# Reading a minibinder's interface with a NifU domain

A single tyrosine stands out among the leucines, alanines and acidic side chains of this binding site. It is the only aromatic residue in the patch, which belongs to an archaeal NIF system FeS cluster assembly NifU N-terminal domain-containing protein.

Target sequence: MSLDLYAEDLVANYEHPHNRKNMSDCDSSSHEYNTTCGDDITVYIKVKDGKISDISFDGSGCAISVGTASKLTDAIKGKSVSEIESLGFDFIVDLIGIDPGPARAKCATISLKALKHAVFIYEHKKPDSETERL

Starting minibinder, 88 residues: SEETFEERKARNRRDIRRELIEEKGLSEEAADTIVQAMKDYGVFDMDQKTYDLYAFLVGALAGHPGKSEEAIIAAVRRFLKKMAELRQ

Here is the predicted structure of the unmutated complex.
Amino acid sequence: MSLDLYAEDLVANYEHPHNRKNMSDCDSSSHEYNTTCGDDITVYIKVKDGKISDISFDGSGCAISVGTASKLTDAIKGKSVSEIESLGFDFIVDLIGIDPGPARAKCATISLKALKHAVFIYEHKKPDSETERL
Amino acid sequence: SEETFEERKARNRRDIRRELIEEKGLSEEAADTIVQAMKDYGVFDMDQKTYDLYAFLVGALAGHPGKSEEAIIAAVRRFLKKMAELRQ
Repeated sequence: MSLDLYAEDLVANYEHPHNRKNMSDCDSSSHEYNTTCGDDITVYIKVKDGKISDISFDGSGCAISVGTASKLTDAIKGKSVSEIESLGFDFIVDLIGIDPGPARAKCATISLKALKHAVFIYEHKKPDSETERL
Repeated sequence: SEETFEERKARNRRDIRRELIEEKGLSEEAADTIVQAMKDYGVFDMDQKTYDLYAFLVGALAGHPGKSEEAIIAAVRRFLKKMAELRQ
């Protein structure tokens, strides 16, 4: 996918977000906020047979945060929880096709941080240092 | 805020122009061409959250390594044209 197509896709995901809803019957959830730009994102997961069977997000944020959360929640369906534990910043860059730069890195990663925390909560594990650096 | 809509648009125009020149290394002529394209497609008339996304994406297109200024302008125009068509 060319950079032009990634840009178009991110706009579409901001304007018409996928999987944006509360999930009161989730197996785990985690909420993250970024005090620098005021983003506030919660991710909800259901797990079946060690894999994400359902995922959603809710909250408020800048367009990069919302657009990325929409793309992330689509991409994560069916992935194993162990696979999700290893995801980092490079996964977000590959997902949105654009390096957000240092000023927007936290906006771009907040939903992944929330997702990884929800997975660690589900597994009764402490987050690793890479997750805390997101 | 105390900032008028017209003042906000003027600030956004100045800020993206500065970014294109100072951070992306474009000539003043190329930056002015890109800013005019953004104006022609109504980008500065958008709400601030939507504008911020478009400005970020224009910046990403302009910073793409190995592209000439002509190729960058063409990519920005294609993006803006496609978005305008999809918003119809």

That tyrosine is the target's Tyr14, in a helical stretch running from Leu3 to Glu15. The binder meets this stretch mainly with its third and fourth helices. Each round makes one replacement in the running best, initially the starting design, and is judged against it. All structures and binding effects here are computed rather than measured.

## Round 1: isoleucine in place of Phe56

Phe56, on the binder's third helix, nestles among the target's Ile64, Ile98, Pro100 and Arg104. Isoleucine in its place is predicted to be strongly deleterious, and the binder can no longer be placed reliably. A short, branched side chain probably cannot span the space that the flat ring fills.

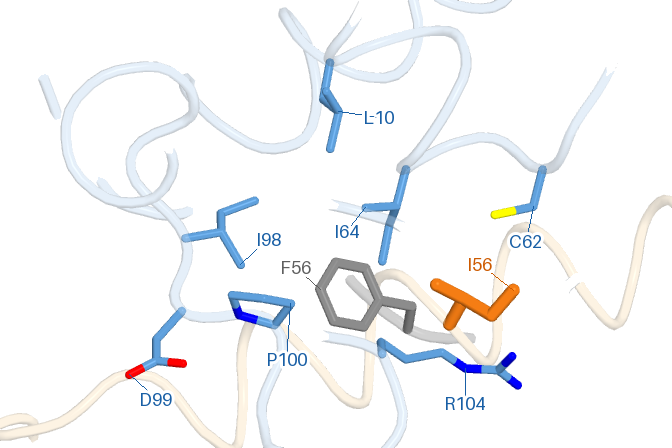
Isoleucine (orange) in place of Phe56 (gray), with target residues in blue, including Ile64, Ile98, Pro100 and Arg104. Each close-up shows one of several predicted models, with close polar atoms joined by dashes; the text counts only contacts that most of the models share.

## Round 2: valine in place of Leu53

A turn earlier on the binder's third helix, Leu53 touches the target's Leu10, Val11, Tyr14 and Ala63. Valine here is predicted to be highly deleterious, leaving the binding geometry uncertain. It is still hydrophobic but one carbon smaller, so it may fall short of this surface.

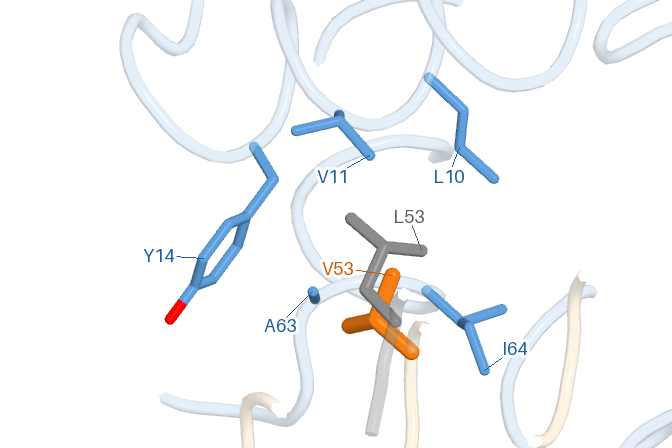
Valine in place of Leu53, with the target's Leu10, Val11, Tyr14 and Ala63.

## Round 3: glutamate in place of Leu53

Glutamate now takes the same leucine's place against the target's Leu10, Val11, Tyr14 and Ala63. The predicted effect is strongly deleterious, and no dependable model of the complex emerges. A likely cause is the cost of stripping water from a charge in largely nonpolar surroundings.

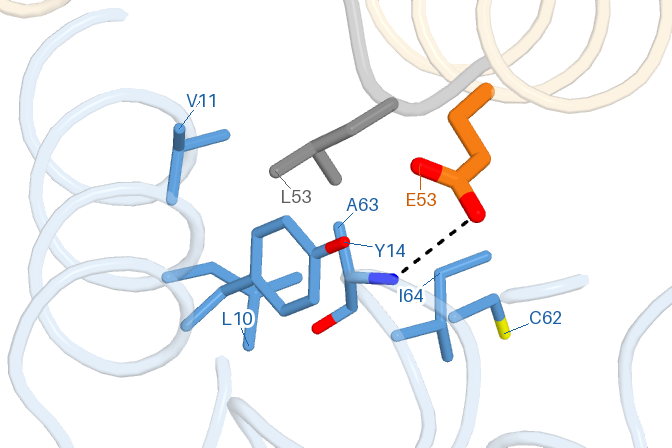
Glutamate in place of Leu53, near the target's Leu10, Val11, Tyr14 and Ala63.

## Round 4: valine in place of Leu61

Leu61, late in the binder's third helix, rests against the target's Leu3 and Asp4. Valine is predicted to be deleterious here, though less so than at position 53. Its contacts are uncertain, but shorter reach and valine's weaker preference for helices could both contribute.

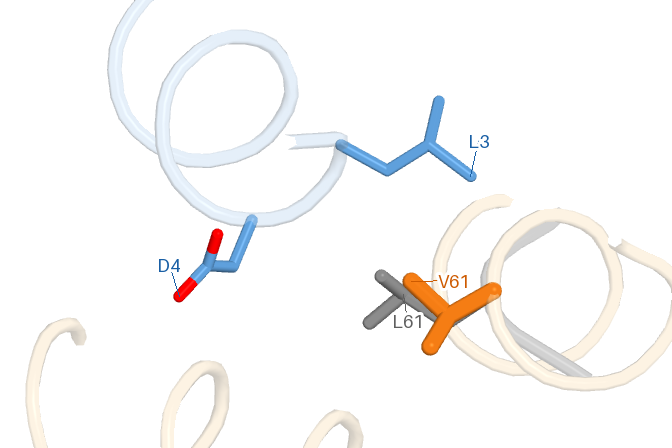
Valine in place of Leu61, with the target's Leu3 and Asp4.

## Round 5: tryptophan in place of Leu53

This replacement puts a double ring where the binder's Leu53 meets the target's Leu10, Val11, Tyr14 and Ala63. It is predicted to be severely deleterious, with no trustworthy bound arrangement. Tryptophan is probably too bulky. Together with valine and glutamate, it suggests a site that selects for both size and nonpolar character.

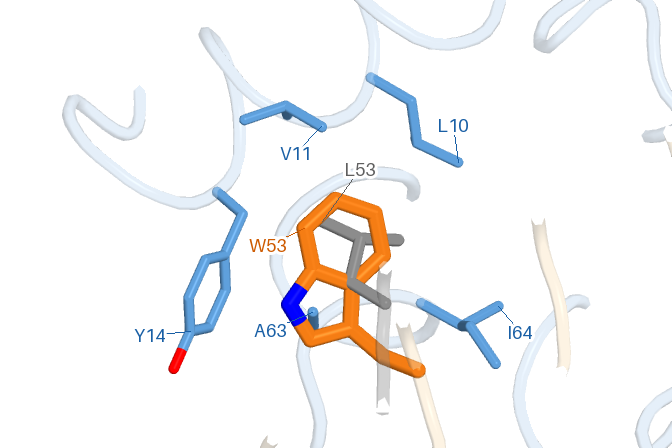
Tryptophan in place of Leu53, beside the target's Leu10, Val11, Tyr14 and Ala63.

## Round 6: valine in place of Lys82

On the binder's fourth helix, Lys82 lies against the target's Glu8. Valine in its place is predicted to be strongly deleterious, and the binder's position becomes unclear. Lysine offers a long arm and a positive charge near an acidic residue, and losing either could matter.

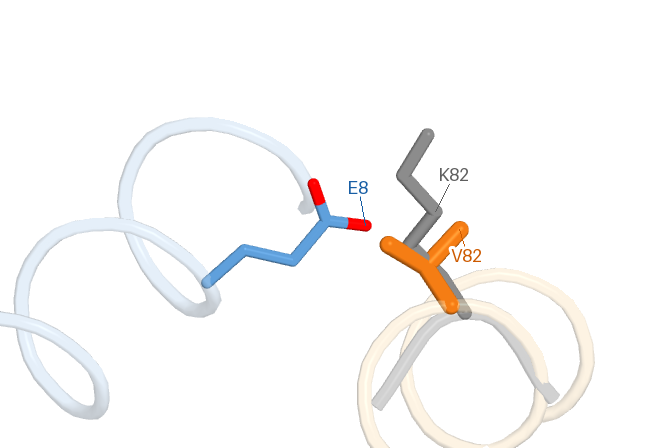
Valine in place of Lys82, with the target's Glu8.

## Round 7: glutamate in place of Arg87

Arg87, at the end of the binder's fourth helix, forms a salt bridge with the target's Glu15. Reversing its charge with glutamate is predicted to be deleterious. The new side chain sits close to Glu15, so an attraction presumably gives way to repulsion.

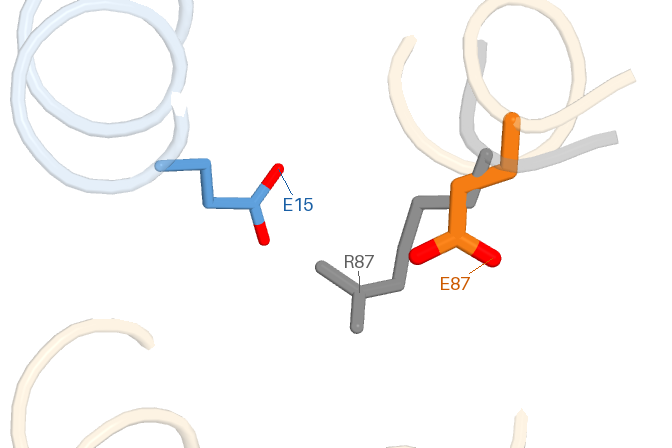
Glutamate in place of Arg87, with the target's Glu15.

## Round 8: leucine in place of Ala60

Ala60, on the binder's third helix, only grazes the target's Leu3 and Ile98. Leucine here is predicted to be deleterious.

It makes fuller contact with both, and the binder's Thr50 and Tyr54 gain hydrogen bonds to the target's Tyr14 and Glu15, respectively. However, the binder's Leu53 loses touch with the target's Leu10. The added bulk may shift the helix at a cost that the new contacts cannot repay.

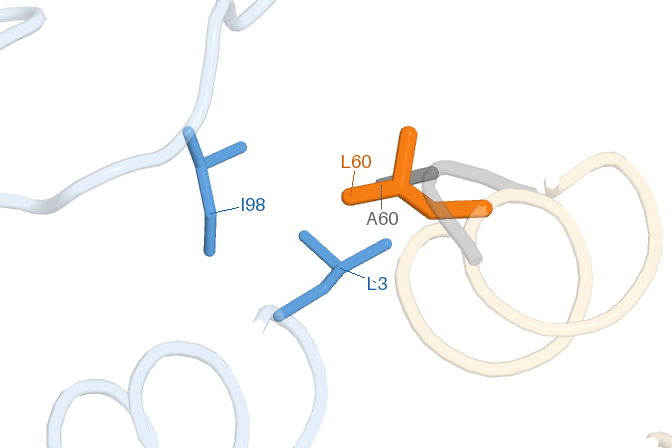
Leucine in place of Ala60, with the target's Leu3 and Ile98.

## Round 9: isoleucine in place of Phe79

Phe79 extends from the binder's fourth helix across the target's Ala7, Glu8 and Val11. Isoleucine is predicted to be highly deleterious, and its contacts cannot be assigned with confidence. A broad ring likely covers neighboring turns of the target helix better than a compact branch does.

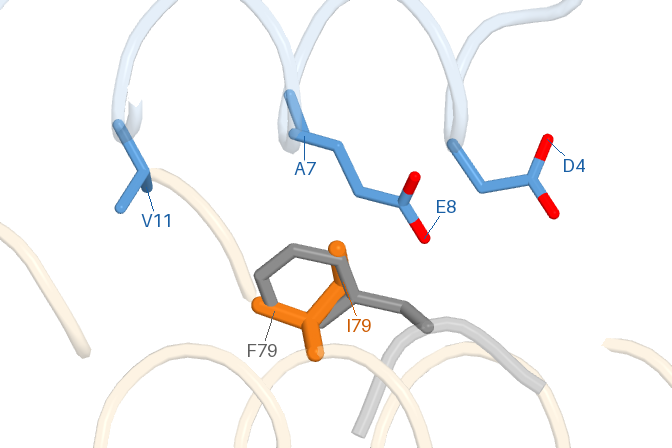
Isoleucine in place of Phe79, with the target's Asp4, Ala7, Glu8 and Val11.

## Round 10: valine in place of Phe56

Valine takes over from the binder's Phe56 amid the target's Ile64, Ile98, Pro100 and Arg104. The prediction is strongly deleterious, with no reliable placement of the binder. Smaller even than isoleucine, valine probably leaves much of the ring's space empty.

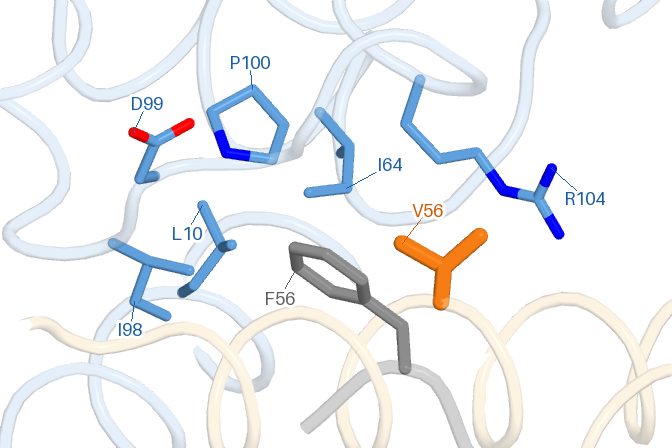
Valine in place of Phe56, near the target's Ile64, Ile98, Pro100 and Arg104.

## Round 11: lysine in place of Phe79

Lysine replaces the binder's ring over the target's Ala7, Glu8 and Val11. This is predicted to be severely deleterious, and the complex is poorly defined. Any attraction to Glu8 apparently fails to make up for lost nonpolar coverage of Ala7 and Val11.

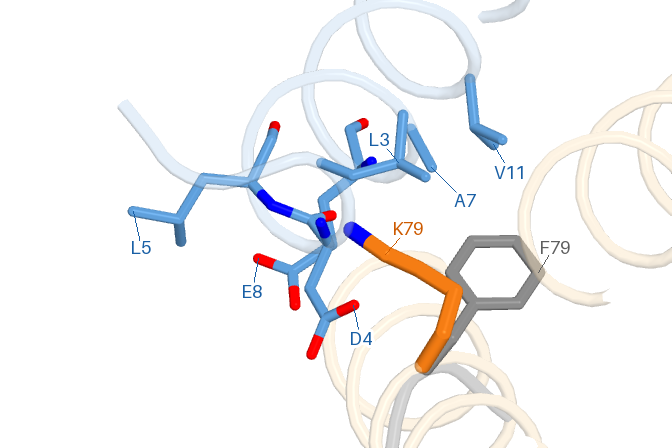
Lysine in place of Phe79, overlaid on the earlier design's pose, with the target's Ala7, Glu8 and Val11.

## Round 12: methionine in place of Leu61

Methionine goes where the binder's Leu61 touches the target's Leu3 and Asp4. The replacement is predicted to be beneficial, and this variant becomes the running best.

Met61 lies against Asp4, while the Leu3 contact drops away in this model, so the contacts alone do not explain the gain. A long, flexible chain may settle here more easily, which would also fit the result for the shorter valine.

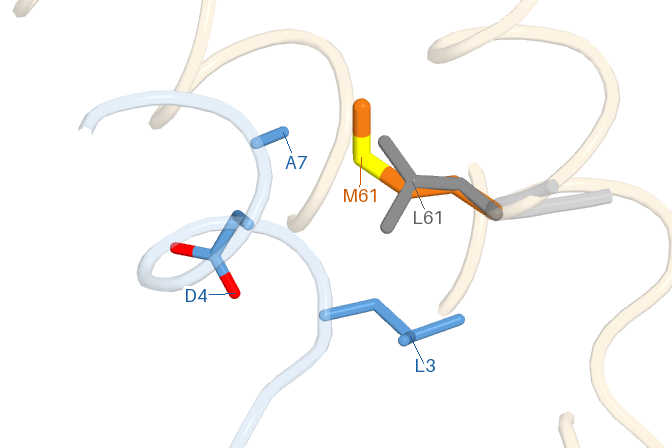
Methionine in place of Leu61, with the target's Leu3, Asp4 and Ala7.

## Round 13: phenylalanine in place of Lys82

With Met61 carried forward, phenylalanine replaces the binder's Lys82 beside the target's Glu8. It is predicted to be strongly deleterious, leaving the bound geometry in doubt. Since small and large hydrophobic residues both fare poorly, lysine's charge or flexibility seems more important than bulk.

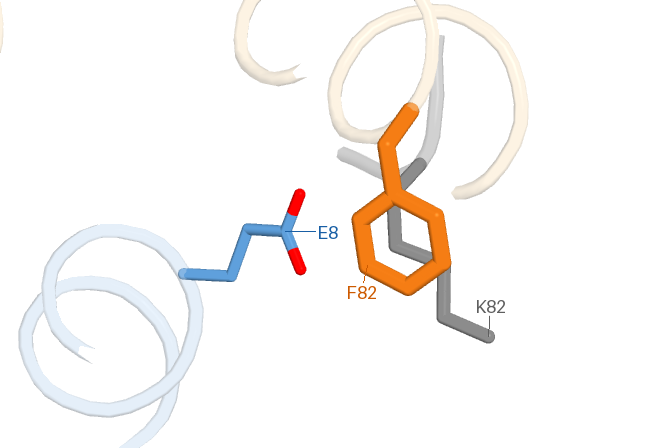
Phenylalanine in place of Lys82, with the target's Glu8.

## Round 14: leucine in place of Phe56

Leucine stands in for the binder's ring among the target's Ile64, Ile98, Pro100 and Arg104. The predicted effect is highly deleterious. Leu56 keeps only the Ile64 contact, although the binder's Ala60 now meets Ile98. Leucine suits helices well, so the shared problem of the aliphatic replacements is probably reach and shape.

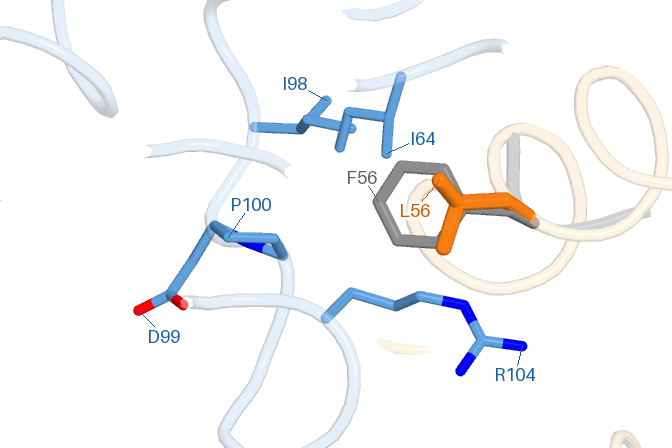
Leucine in place of Phe56, with the target's Ile64, Ile98, Pro100 and Arg104.

## Round 15: phenylalanine in place of Leu57

Leu57, on the binder's third helix, sits against the target's Ala7. Phenylalanine here is predicted to be strongly deleterious, and no convincing complex results. Alanine's small side chain lets helices approach closely, so there may be no room for a rigid ring.

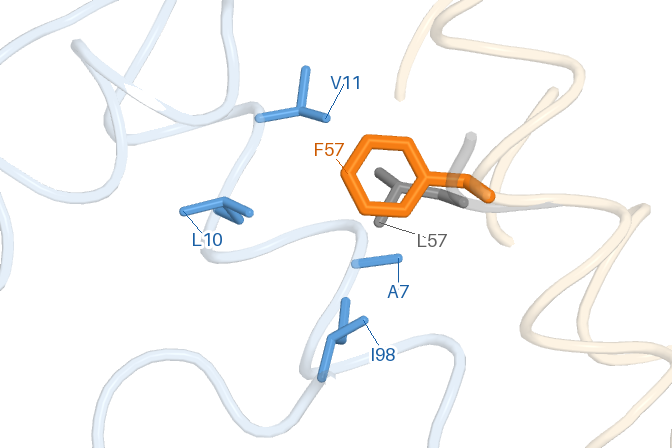
Phenylalanine in place of Leu57, with the target's Ala7, Leu10, Val11 and Ile98.

## Round 16: glutamine in place of His64

His64, in the loop after the binder's third helix, contacts the target's Leu3. Glutamine is predicted to be beneficial and joins Met61 in the running best. Gln64 also touches Leu3, so no new partner accounts for the gain. Its flexible, polar chain may simply suit this edge of the interface.

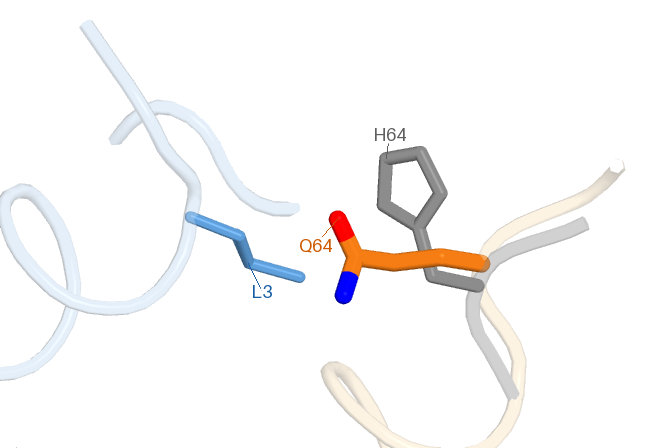
Glutamine in place of His64, with the target's Leu3.

## Round 17: tyrosine in place of Phe56

Tyrosine adds a hydroxyl to the binder's ring where it meets the target's Ile64, Ile98, Pro100 and Arg104. This is predicted to be severely deleterious. Tyr56 keeps all the same partners, so the contacts offer no explanation. Possibly the hydroxyl is crowded, or partly buried without a good hydrogen bond.

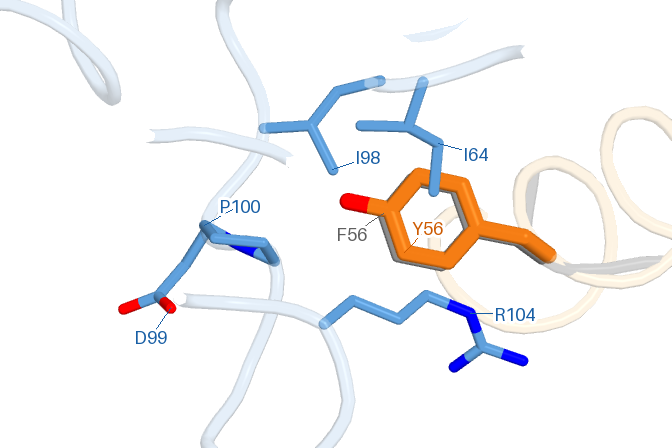
Tyrosine in place of Phe56, beside the target's Ile64, Ile98, Pro100 and Arg104.

## Round 18: methionine in place of Ala75

Ala75, on the binder's fourth helix, touches the target's Asp4. Methionine in its place is predicted to be beneficial and is kept. Met75 still meets Asp4, which retains its salt bridge to the binder's Arg78. The longer side chain plausibly covers more of this end of the target helix.

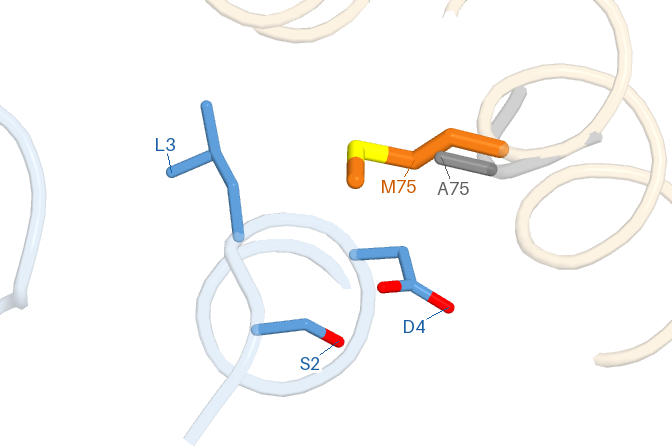
Methionine in place of Ala75, with the target's Ser2, Leu3 and Asp4.

## The design with Met61, Gln64 and Met75

The best design in the series has methionine in place of Leu61, glutamine in place of His64 and methionine in place of Ala75. Together they are predicted to be strongly beneficial relative to the start, and the interface is modelled with confidence. In this complex, the binder's Met61 touches the target's Leu3 as well as Asp4, while the binder's Arg87 no longer shows its salt bridge to Glu15.

Final sequence: SEETFEERKARNRRDIRRELIEEKGLSEEAADTIVQAMKDYGVFDMDQKTYDLYAFLVGAMAGQPGKSEEAIIAMVRRFLKKMAELRQ

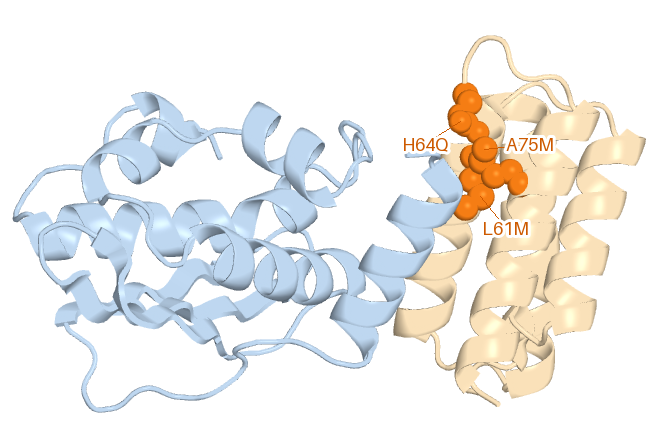
The whole final complex, with the target pale blue, the binder pale orange and its Met61, Gln64 and Met75 side chains as orange spheres.

## What this target wants from a binder

The predictions favor a closely fitted hydrophobic core. On the binder, that means leucine at 53 against the target's Leu10, Val11, Tyr14 and Ala63, and phenylalanine at 56 among Ile64, Ile98, Pro100 and Arg104. It also means leucine at 57 over the target's Ala7, and phenylalanine at 79 across Ala7, Glu8 and Val11. Every replacement tried at these positions is predicted to be strongly deleterious.

Along the target's acidic residues, the models favor positive side chains: lysine at binder position 82 near Glu8, and arginine over glutamate at 87 near Glu15. The binder's Arg78 keeps its salt bridge, and its Lys49 keeps a hydrogen bond to the backbone of the target's Gly61, though neither is varied here.

The predicted gains cluster around the target's Leu3 and Asp4, where flexible, unbranched side chains do well: methionine at binder positions 61 and 75, and glutamine at 64. The predictions argue against shrinking or charging the core, putting larger rings at 53 or 57, adding a hydroxyl at 56, enlarging Ala60 to leucine, shortening position 61 or making position 82 hydrophobic.